# Fitting a minibinder to a sigma-70 domain

We start with a minibinder of 84 residues that lays its first helix along a largely helical surface of its target, an RNA polymerase sigma-70 domain-containing protein from Actinomycetota.

Here is the target: MAKNRVERDEEDLVRLYLTDIGQYPLLTKDDEVRLAQEIEAGTEARTALEADQLADGSAITPTKKRELRRADRKGERAERTFVQSNLRLVVSIAKKYQASGLPLLDLIQEGNLGLMHAVEKI

And here is the starting design: MRFEILARIVHEVVLGPYVRPGDPRQRLFRRIADDFLERIEREGIALTDDEEIEFLNVVADAVLNNRPEDVDPERVIDDFLRRL

Folding the sequences together gives this model.
């Protein structure tokens, strides 16, 4: 049976999306642990910078402030890497549930939200 | 960590569109996934990504196609692990 126009357009968009995300390397288990640690450290650093004090309440020296800013940026990069490297996983899961009748792009969007929520809980 | 991410993705893709916040099926899915993770960690069972996804699909199907009280979390887990 010939595909209708909406299904063909959706497949084209998914193909473009897969091409874009295909450039991101898959993570090893060790990569996941390292990135999670960097994300956590970055979150702690951002918290200290926003509070303008360390966790124990002491003041932040200029040298420590530079270290915290570096950790914050490293955590942001780690978070992007973690998310980007798992986008293909979201698509693979979304494809398994296409038969539900929901548009594949909607399923991908839901899965991407799940991925983002999981990363935020690191 | 990987399993927890997979479980969250499956939860949102499969349950999110069809199941309202607070529905017992959402809690049941999370409970079975958490119990499974604890079980495989305790027993030192290593699964491939495909096996973990297959488990989550089995749980999602069970949760969506049955009443919550008819789904036995431990039996779902035991039946899956026996097939490995």
């Amino acid at each position: 049976m010939a595909k209708n126009r909406v299904e063909r357009d959706e497949e084209d968009l998914v193909r473009l999306y897969l091409t874009d995300i295909g450039q991101y390397p898959l993570l090893t288990k060790d990569d996941e642990v390292r990135l999670a640690q960097e994300i956590e450290a970055g979150t702690e650093a951002r918290t200290a910078l926003e509070a303008d004090q360390l966790a124990d309440g002491s003041a932040i020296t200029p040298t420590k402030k530079r270290e915290l800013r570096r950790a914050d940026r490293k955590g942001e990069r780690a978070e992007r890497t973690f998310v980007q490297s798992n986008l293909r996983l979201v698509v693979s899961i979304a494809k398994k549930y296409q038969a539900s009748g929901l548009p594949l792009l909607d399923l991908i969007q839901e899965g991407n939200l799940g991925l983002m929520h999981a990363v935020e809980k690191i | 960590m990987r399993f927890e991410i997979l479980a969250r993705i499956v939860h949102e893709v499969v349950l999110g569109p069809y199941v309202r916040p607070g529905d017992p099926r959402q809690r049941l899915f999370r409970r079975i996934a958490d119990d499974f993770l604890e079980r495989i960690e305790r027993e030192g069972i290593a699964l491939t990504d495909d096996e973990e996804i297959e488990f989550l699909n089995v749980v999602a199907d069970a949760v969506l196609n049955n009443r919550p009280e008819d789904v036995d979390p431990e039996r779902v887990i035991d039946d899956f692990l026996r097939r490995l």

Along that helix, the binder's Ile5, Leu6, Ile9, Val10, Val13 and Val14 meet a hydrophobic strip that includes the target's Phe82, Leu89, Val90, Ile93 and Tyr97. The binder's third helix adds contacts with target Lys96 and Tyr97.

Every structure, gain, loss and tie we discuss is computed rather than measured. Each mutant alters the binder and is compared with the working design, meaning the best so far.

## 1. Aspartate in place of Glu12

Glu12, on the first helix, rests against the target's Gly114, near the similarly charged Glu110. The model says aspartate weakens the interface. No reliable pose emerges, but since the charge is unchanged, the shorter reach may be responsible.

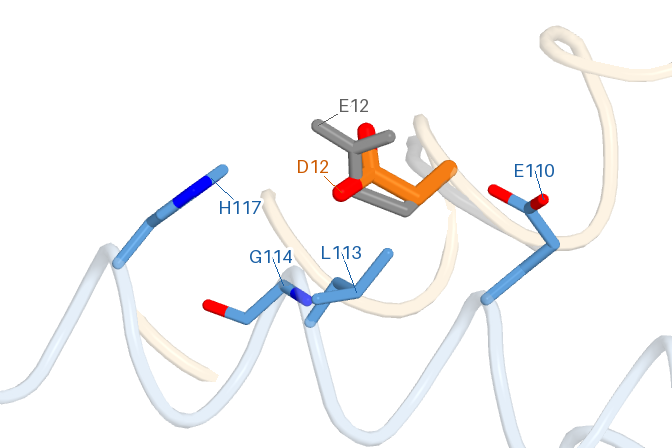
Aspartate (orange, new) in place of Glu12 (gray, old), with target Glu110, Gly114 and His117 in blue. Throughout, dashed lines are the polar contacts of just the one model drawn; some don't hold up in repeat predictions, and the text doesn't count them.

## 2. Threonine in place of Arg2

Arg2 opens the first helix, forming a salt bridge to target Glu32 and a hydrogen bond to target Asn86. Checked in silico, threonine looks like a downgrade. Its placement is uncertain, though it is probably too short to reach those partners.

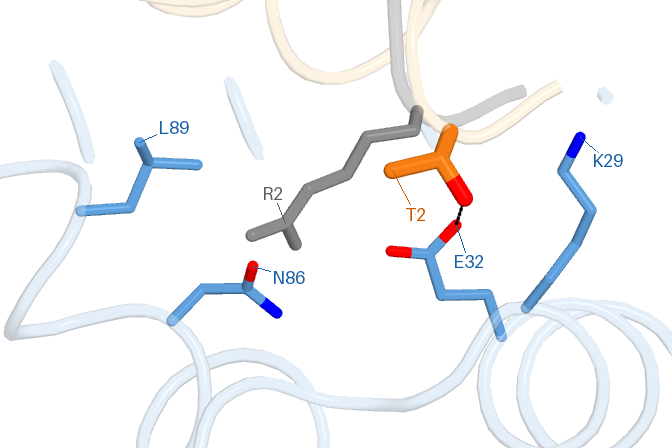
Threonine in place of Arg2, with target Glu32, Asn86 and Leu89.

## 3. Leucine in place of Ile9

Ile9 sits mid-helix, among the target's Leu89, Val90, Ile93 and Leu115. The leucine mutant is predicted to bind less avidly than the working design. We get no dependable pose, but both residues are hydrophobic and equal in size, which suggests that shape matters here.

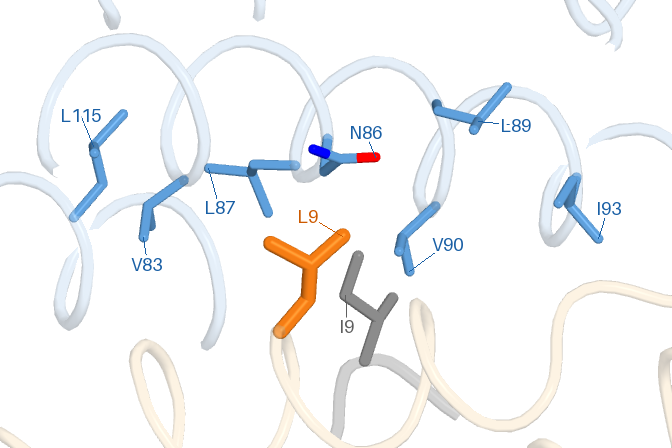
Leucine in place of Ile9, with target Leu89, Val90, Ile93 and Leu115.

## 4. Methionine in place of Pro17

Pro17, late in the first helix, touches Leu102 in a target loop. According to the model, methionine weakens the interface. The mutant cannot be placed with confidence; perhaps proline's rigid ring helps shape this end of the helix.

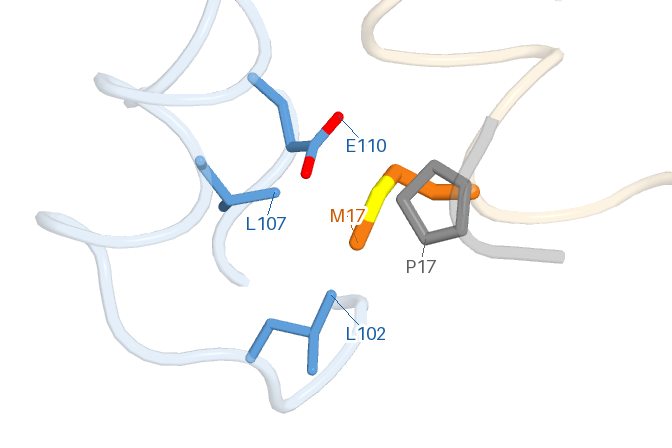
Methionine in place of Pro17, with target Leu102, Leu107 and Glu110.

## 5. Glutamate in place of Arg8

Arg8 lies against the target's Gly114, His117 and Ala118, hydrogen bonding to the histidine, with target Lys121 nearby. In silico, glutamate looks like an upgrade, and we carry it forward.

Glu8 gives up His117 but forms a salt bridge with Lys121, so relief of charge repulsion is the likely benefit. Elsewhere, binder Arg2 loses target Glu32, and binder Val13 loses target Leu107.

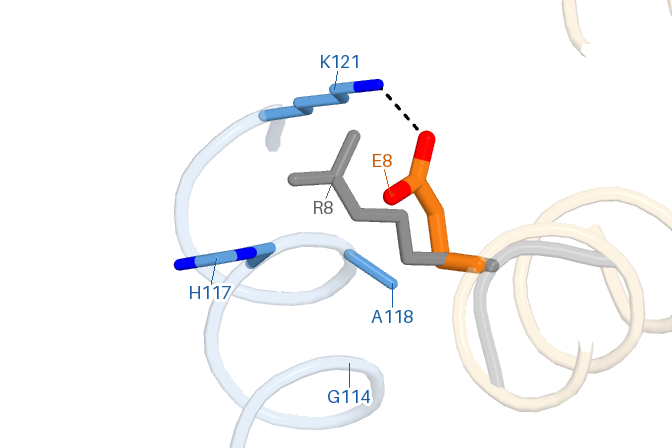
Glutamate in place of Arg8, with target Gly114, His117, Ala118 and Lys121.

## 6. Tyrosine in place of Arg30

Arg30, on the second helix, now holds its positive charge near target Lys121. The tyrosine mutant is expected to bind less avidly than the working design. Tyrosine finds no lasting partner, while binder Arg2 regains its salt bridge to target Glu32. These contacts do not explain the decline.

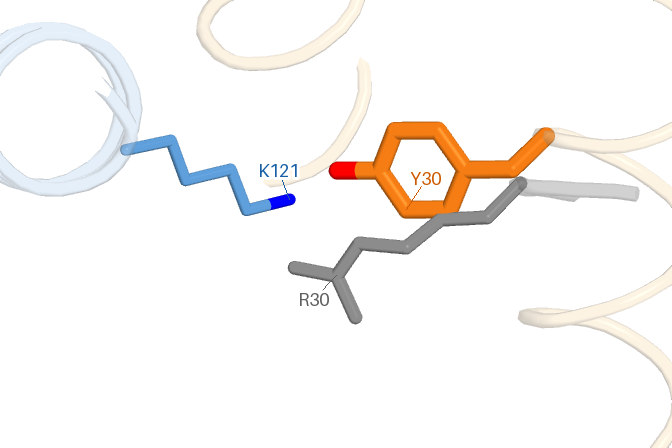
Tyrosine in place of Arg30, with target Lys121.

## 7. Asparagine in place of Val13

Back on the first helix, Val13 leans on the target's Tyr97. The model says asparagine greatly weakens the interface. It offers no trustworthy pose, but burying a polar amide against this hydrophobic strip would plausibly be costly.

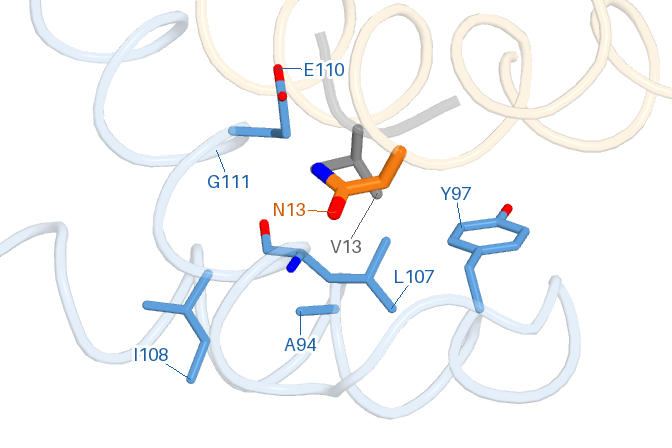
Asparagine in place of Val13, with target Ala94, Tyr97 and Leu107.

## 8. Aspartate in place of Arg30

This replacement reverses the charge of Arg30, still beside target Lys121. Computationally it looks like a wash, so arginine stays. Aspartate makes no persistent target contact, suggesting that charge matters little at this peripheral position.

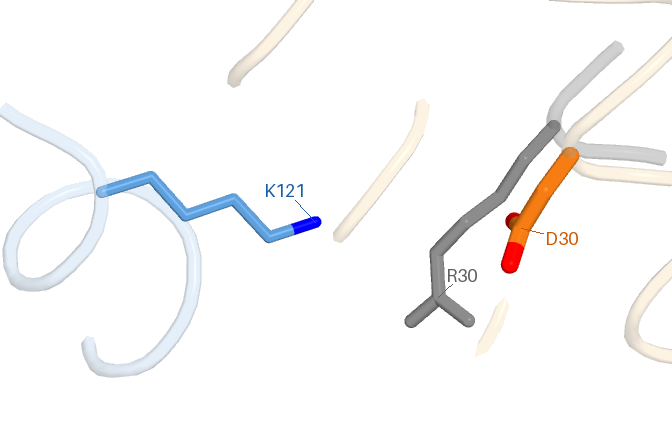
Aspartate in place of Arg30, with target Lys121.

## 9. Serine in place of Asn57

From the third helix, Asn57 hydrogen bonds to target Tyr97. The serine mutant is predicted to bind more avidly and becomes the working design. Serine keeps that bond, and binder Arg2 gains one to target Asn86. The smaller side chain may make the same link with less crowding.

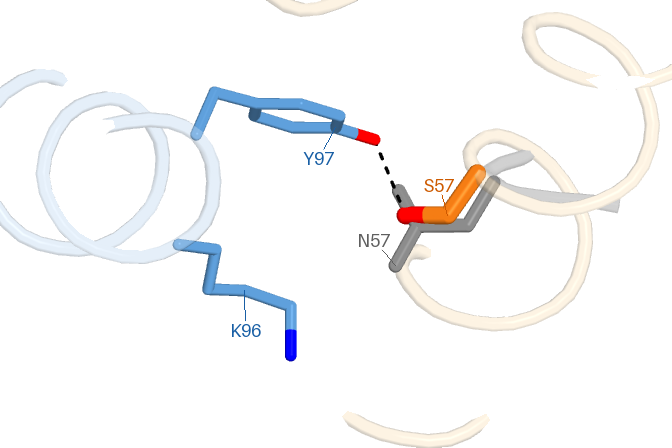
Serine in place of Asn57, with target Lys96 and Tyr97.

## 10. Arginine in place of Val14

Val14 meets target Tyr97 from the first helix. The model says arginine strengthens the interface, so we keep it.

Arg14 still lies against Tyr97, and binder Ser57 now nestles there too, although binder Ile5 loses target Ala118. A snugger fit around the aromatic ring may explain the gain.

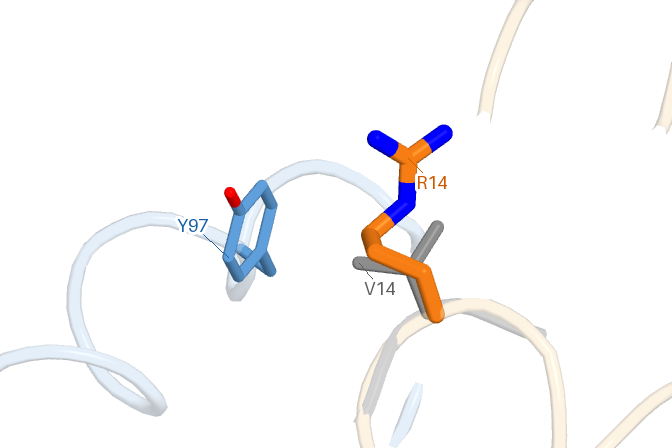
Arginine in place of Val14, with target Tyr97.

## 11. Leucine in place of Ile9, in a new background

In the current working design, Ile9 still contacts the target's Leu89, Val90, Ile93 and Leu115. Checked in silico, leucine looks like a large downgrade.

It keeps those neighbors and adds target Gly111 and Gly114, while binder Ser57 loses its packing against target Tyr97. More contacts need not mean a better fit: leucine's different branching may seat the helix less well.

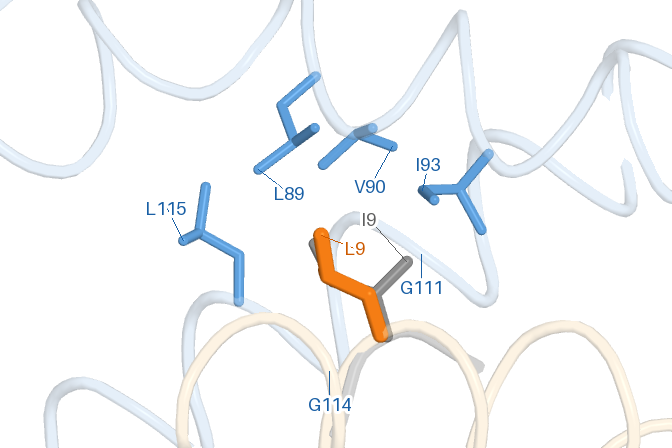
Leucine in place of Ile9, with target Leu89, Ile93, Gly111, Gly114 and Leu115.

## 12. Leucine in place of Val10, glutamine in place of Asp50, tyrosine in place of Ile53

Val10 only grazes the target's Ile93 and Tyr97. On the third helix, Asp50 forms a salt bridge with target Lys96, and Ile53 presses against target Ile93 and Lys96. This mutant is expected to bind far less avidly than the working design.

No convincing pose results. Larger side chains may crowd Ile93, but we cannot single out any one replacement.

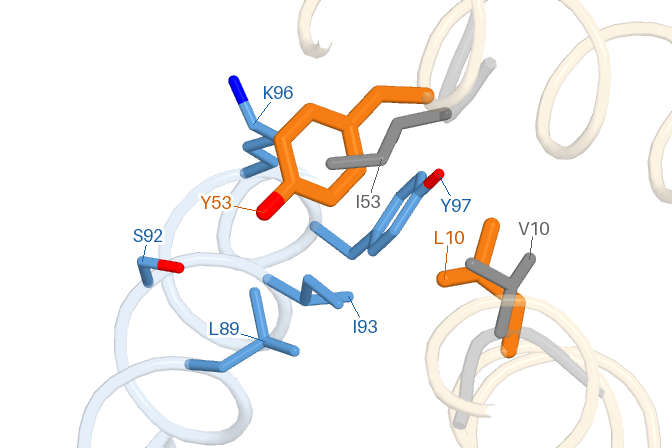
Tyrosine in place of Ile53 and leucine in place of Val10, laid onto the earlier design's pose, with target Ile93, Lys96 and Tyr97.

## 13. Isoleucine in place of Glu12

Glu12 now touches both Gly114 and the like-charged Glu110 of the target. The model says isoleucine weakens the interface severely, leaving the pose unresolved. A branched hydrocarbon probably suits this polar edge less well than a long, flexible side chain with a polar tip.

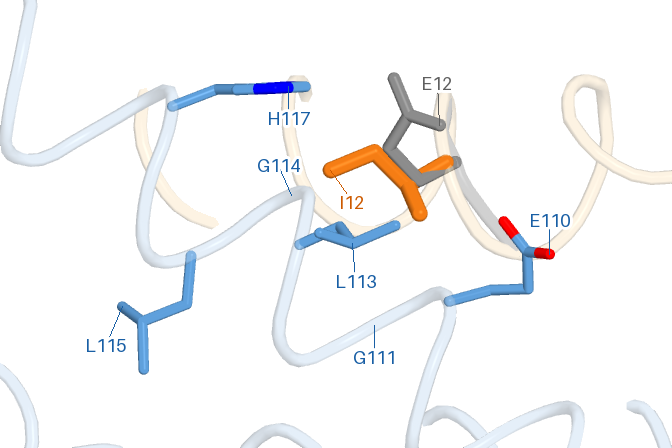
Isoleucine in place of Glu12, laid onto the earlier design's pose, with target Glu110, Gly114 and His117.

## 14. Isoleucine in place of Val13, arginine in place of Tyr18, aspartate in place of Ser57

Val13 contacts the target's Tyr97, Leu107 and Glu110. Tyr18 brushes target Ser100 and Leu102, and Ser57 hydrogen bonds to target Tyr97. In silico the combination looks like an upgrade, and all three replacements go forward.

Ile13 trades Leu107 for target Ala94 and Gly111, Arg18 has no stable partner, and Asp57 preserves the hydrogen bond. Binder Glu12 also gains a hydrogen bond to target His117. Fuller packing at position 13 may help, but the credit belongs to the set.

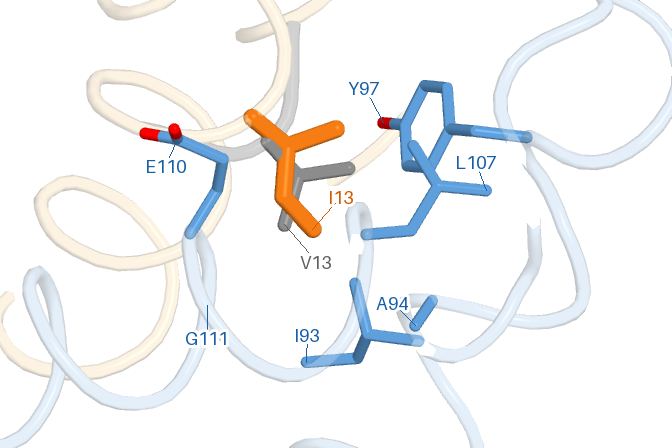
Isoleucine in place of Val13, with target Ala94, Tyr97, Glu110 and Gly111.

## 15. Histidine in place of Glu8

Glu8 rests on the target's Gly114 and Ala118 and pairs with its Lys121. The histidine mutant is predicted to bind about as well as the working design, so glutamate stays.

Histidine loses the salt bridge but touches target His117. Avoiding a positive charge here may matter more than supplying a negative one.

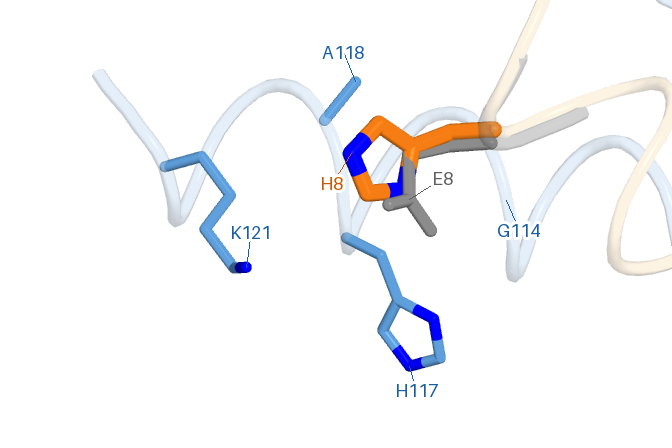
Histidine in place of Glu8, with target Gly114, His117, Ala118 and Lys121.

## 16. Arginine in place of Glu12

Glu12 now lies along the target's Leu113, Gly114 and His117, bonded to the histidine and still near target Glu110. The model says arginine leaves the interface about as strong, and we retain glutamate.

Arg12 exchanges the His117 bond for a salt bridge with Glu110, while binder Glu8 picks up His117. A long polar side chain of either charge apparently finds a partner here.

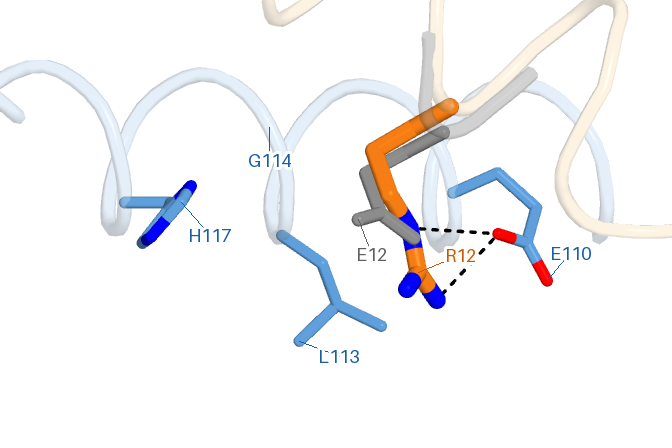
Arginine in place of Glu12, with target Glu110, Leu113, Gly114 and His117.

## 17. Lysine in place of Ile5

Early in the first helix, Ile5 sits against target Phe82. Checked computationally, lysine looks like a major downgrade.

It leaves Phe82, and its new contacts include a salt bridge to target Glu32 and a hydrogen bond to target Asn86. Presumably these cannot repay the cost of losing that hydrophobic contact and partly burying a charge.

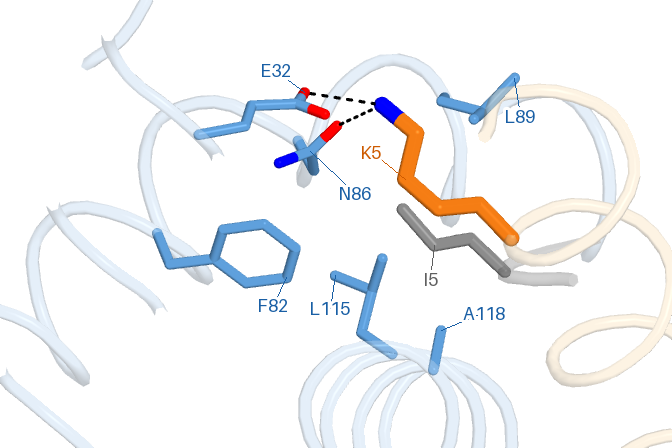
Lysine in place of Ile5, with target Glu32, Phe82 and Asn86.

## 18. Glutamine in place of Asp50

Here Asp50, the salt bridge partner of target Lys96, changes alone. The mutant is expected to bind about as well as the working design, and aspartate stays.

Glutamine only skims Lys96, so the bridge seems dispensable. That points toward the replacements at positions 10 and 53 as the trouble in mutant 12, though the background differs.

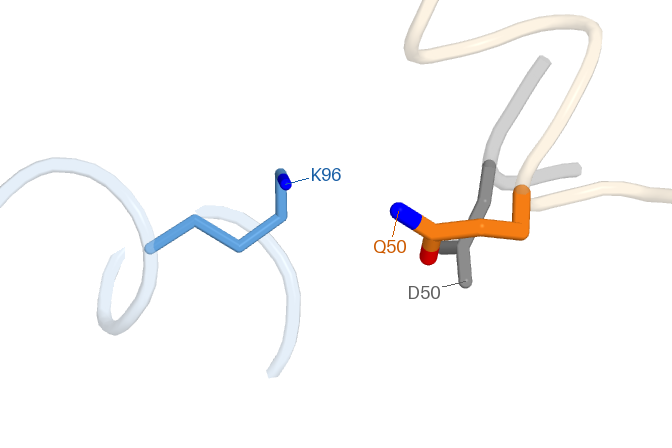
Glutamine in place of Asp50, with target Lys96.

## What this target wants

The best design overall is mutant 14, which carries Glu8, Ile13, Arg14, Arg18 and Asp57. It is predicted to bind far better than the start, with a confidently modelled interface.

Its sequence is: MRFEILAEIVHEIRLGPRVRPGDPRQRLFRRIADDFLERIEREGIALTDDEEIEFLDVVADAVLNNRPEDVDPERVIDDFLRRL

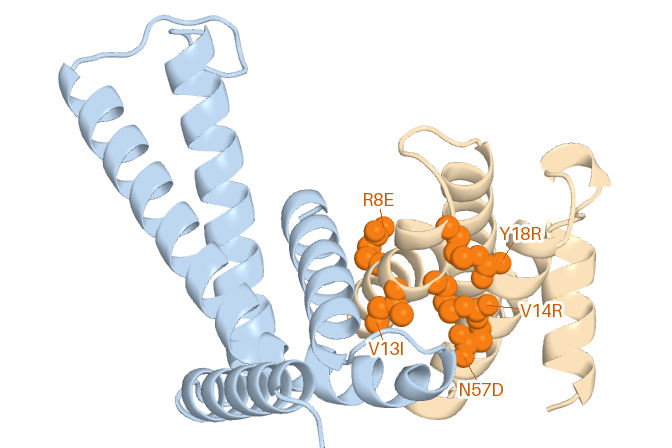
The final complex, with the target pale blue, the binder pale orange and side chains that differ from the start as orange spheres.

The predictions favor a hydrophobic face on the binder's first helix: isoleucine at 5 against target Phe82, isoleucine at 9 against target Leu89, Val90 and Ile93, and isoleucine or valine at 13. Around target Tyr97, they favor arginine at binder position 14 and a short hydrogen bonding residue at 57.

Along the polar edge, they favor glutamate or histidine over arginine at binder position 8, near target Lys121, and a long, charged side chain at 12. Charge at binder positions 30 and 50 seems to matter little.

They argue against polar residues at binder positions 5 and 13, leucine at 9, short or hydrophobic residues at 12, tyrosine at 30, and enlarging 10 and 53 together. The binder's Arg2 and Pro17 also fare better than the alternatives tried. Above all, the predictions favor preserving the fit of the hydrophobic face over adding a salt bridge at its expense.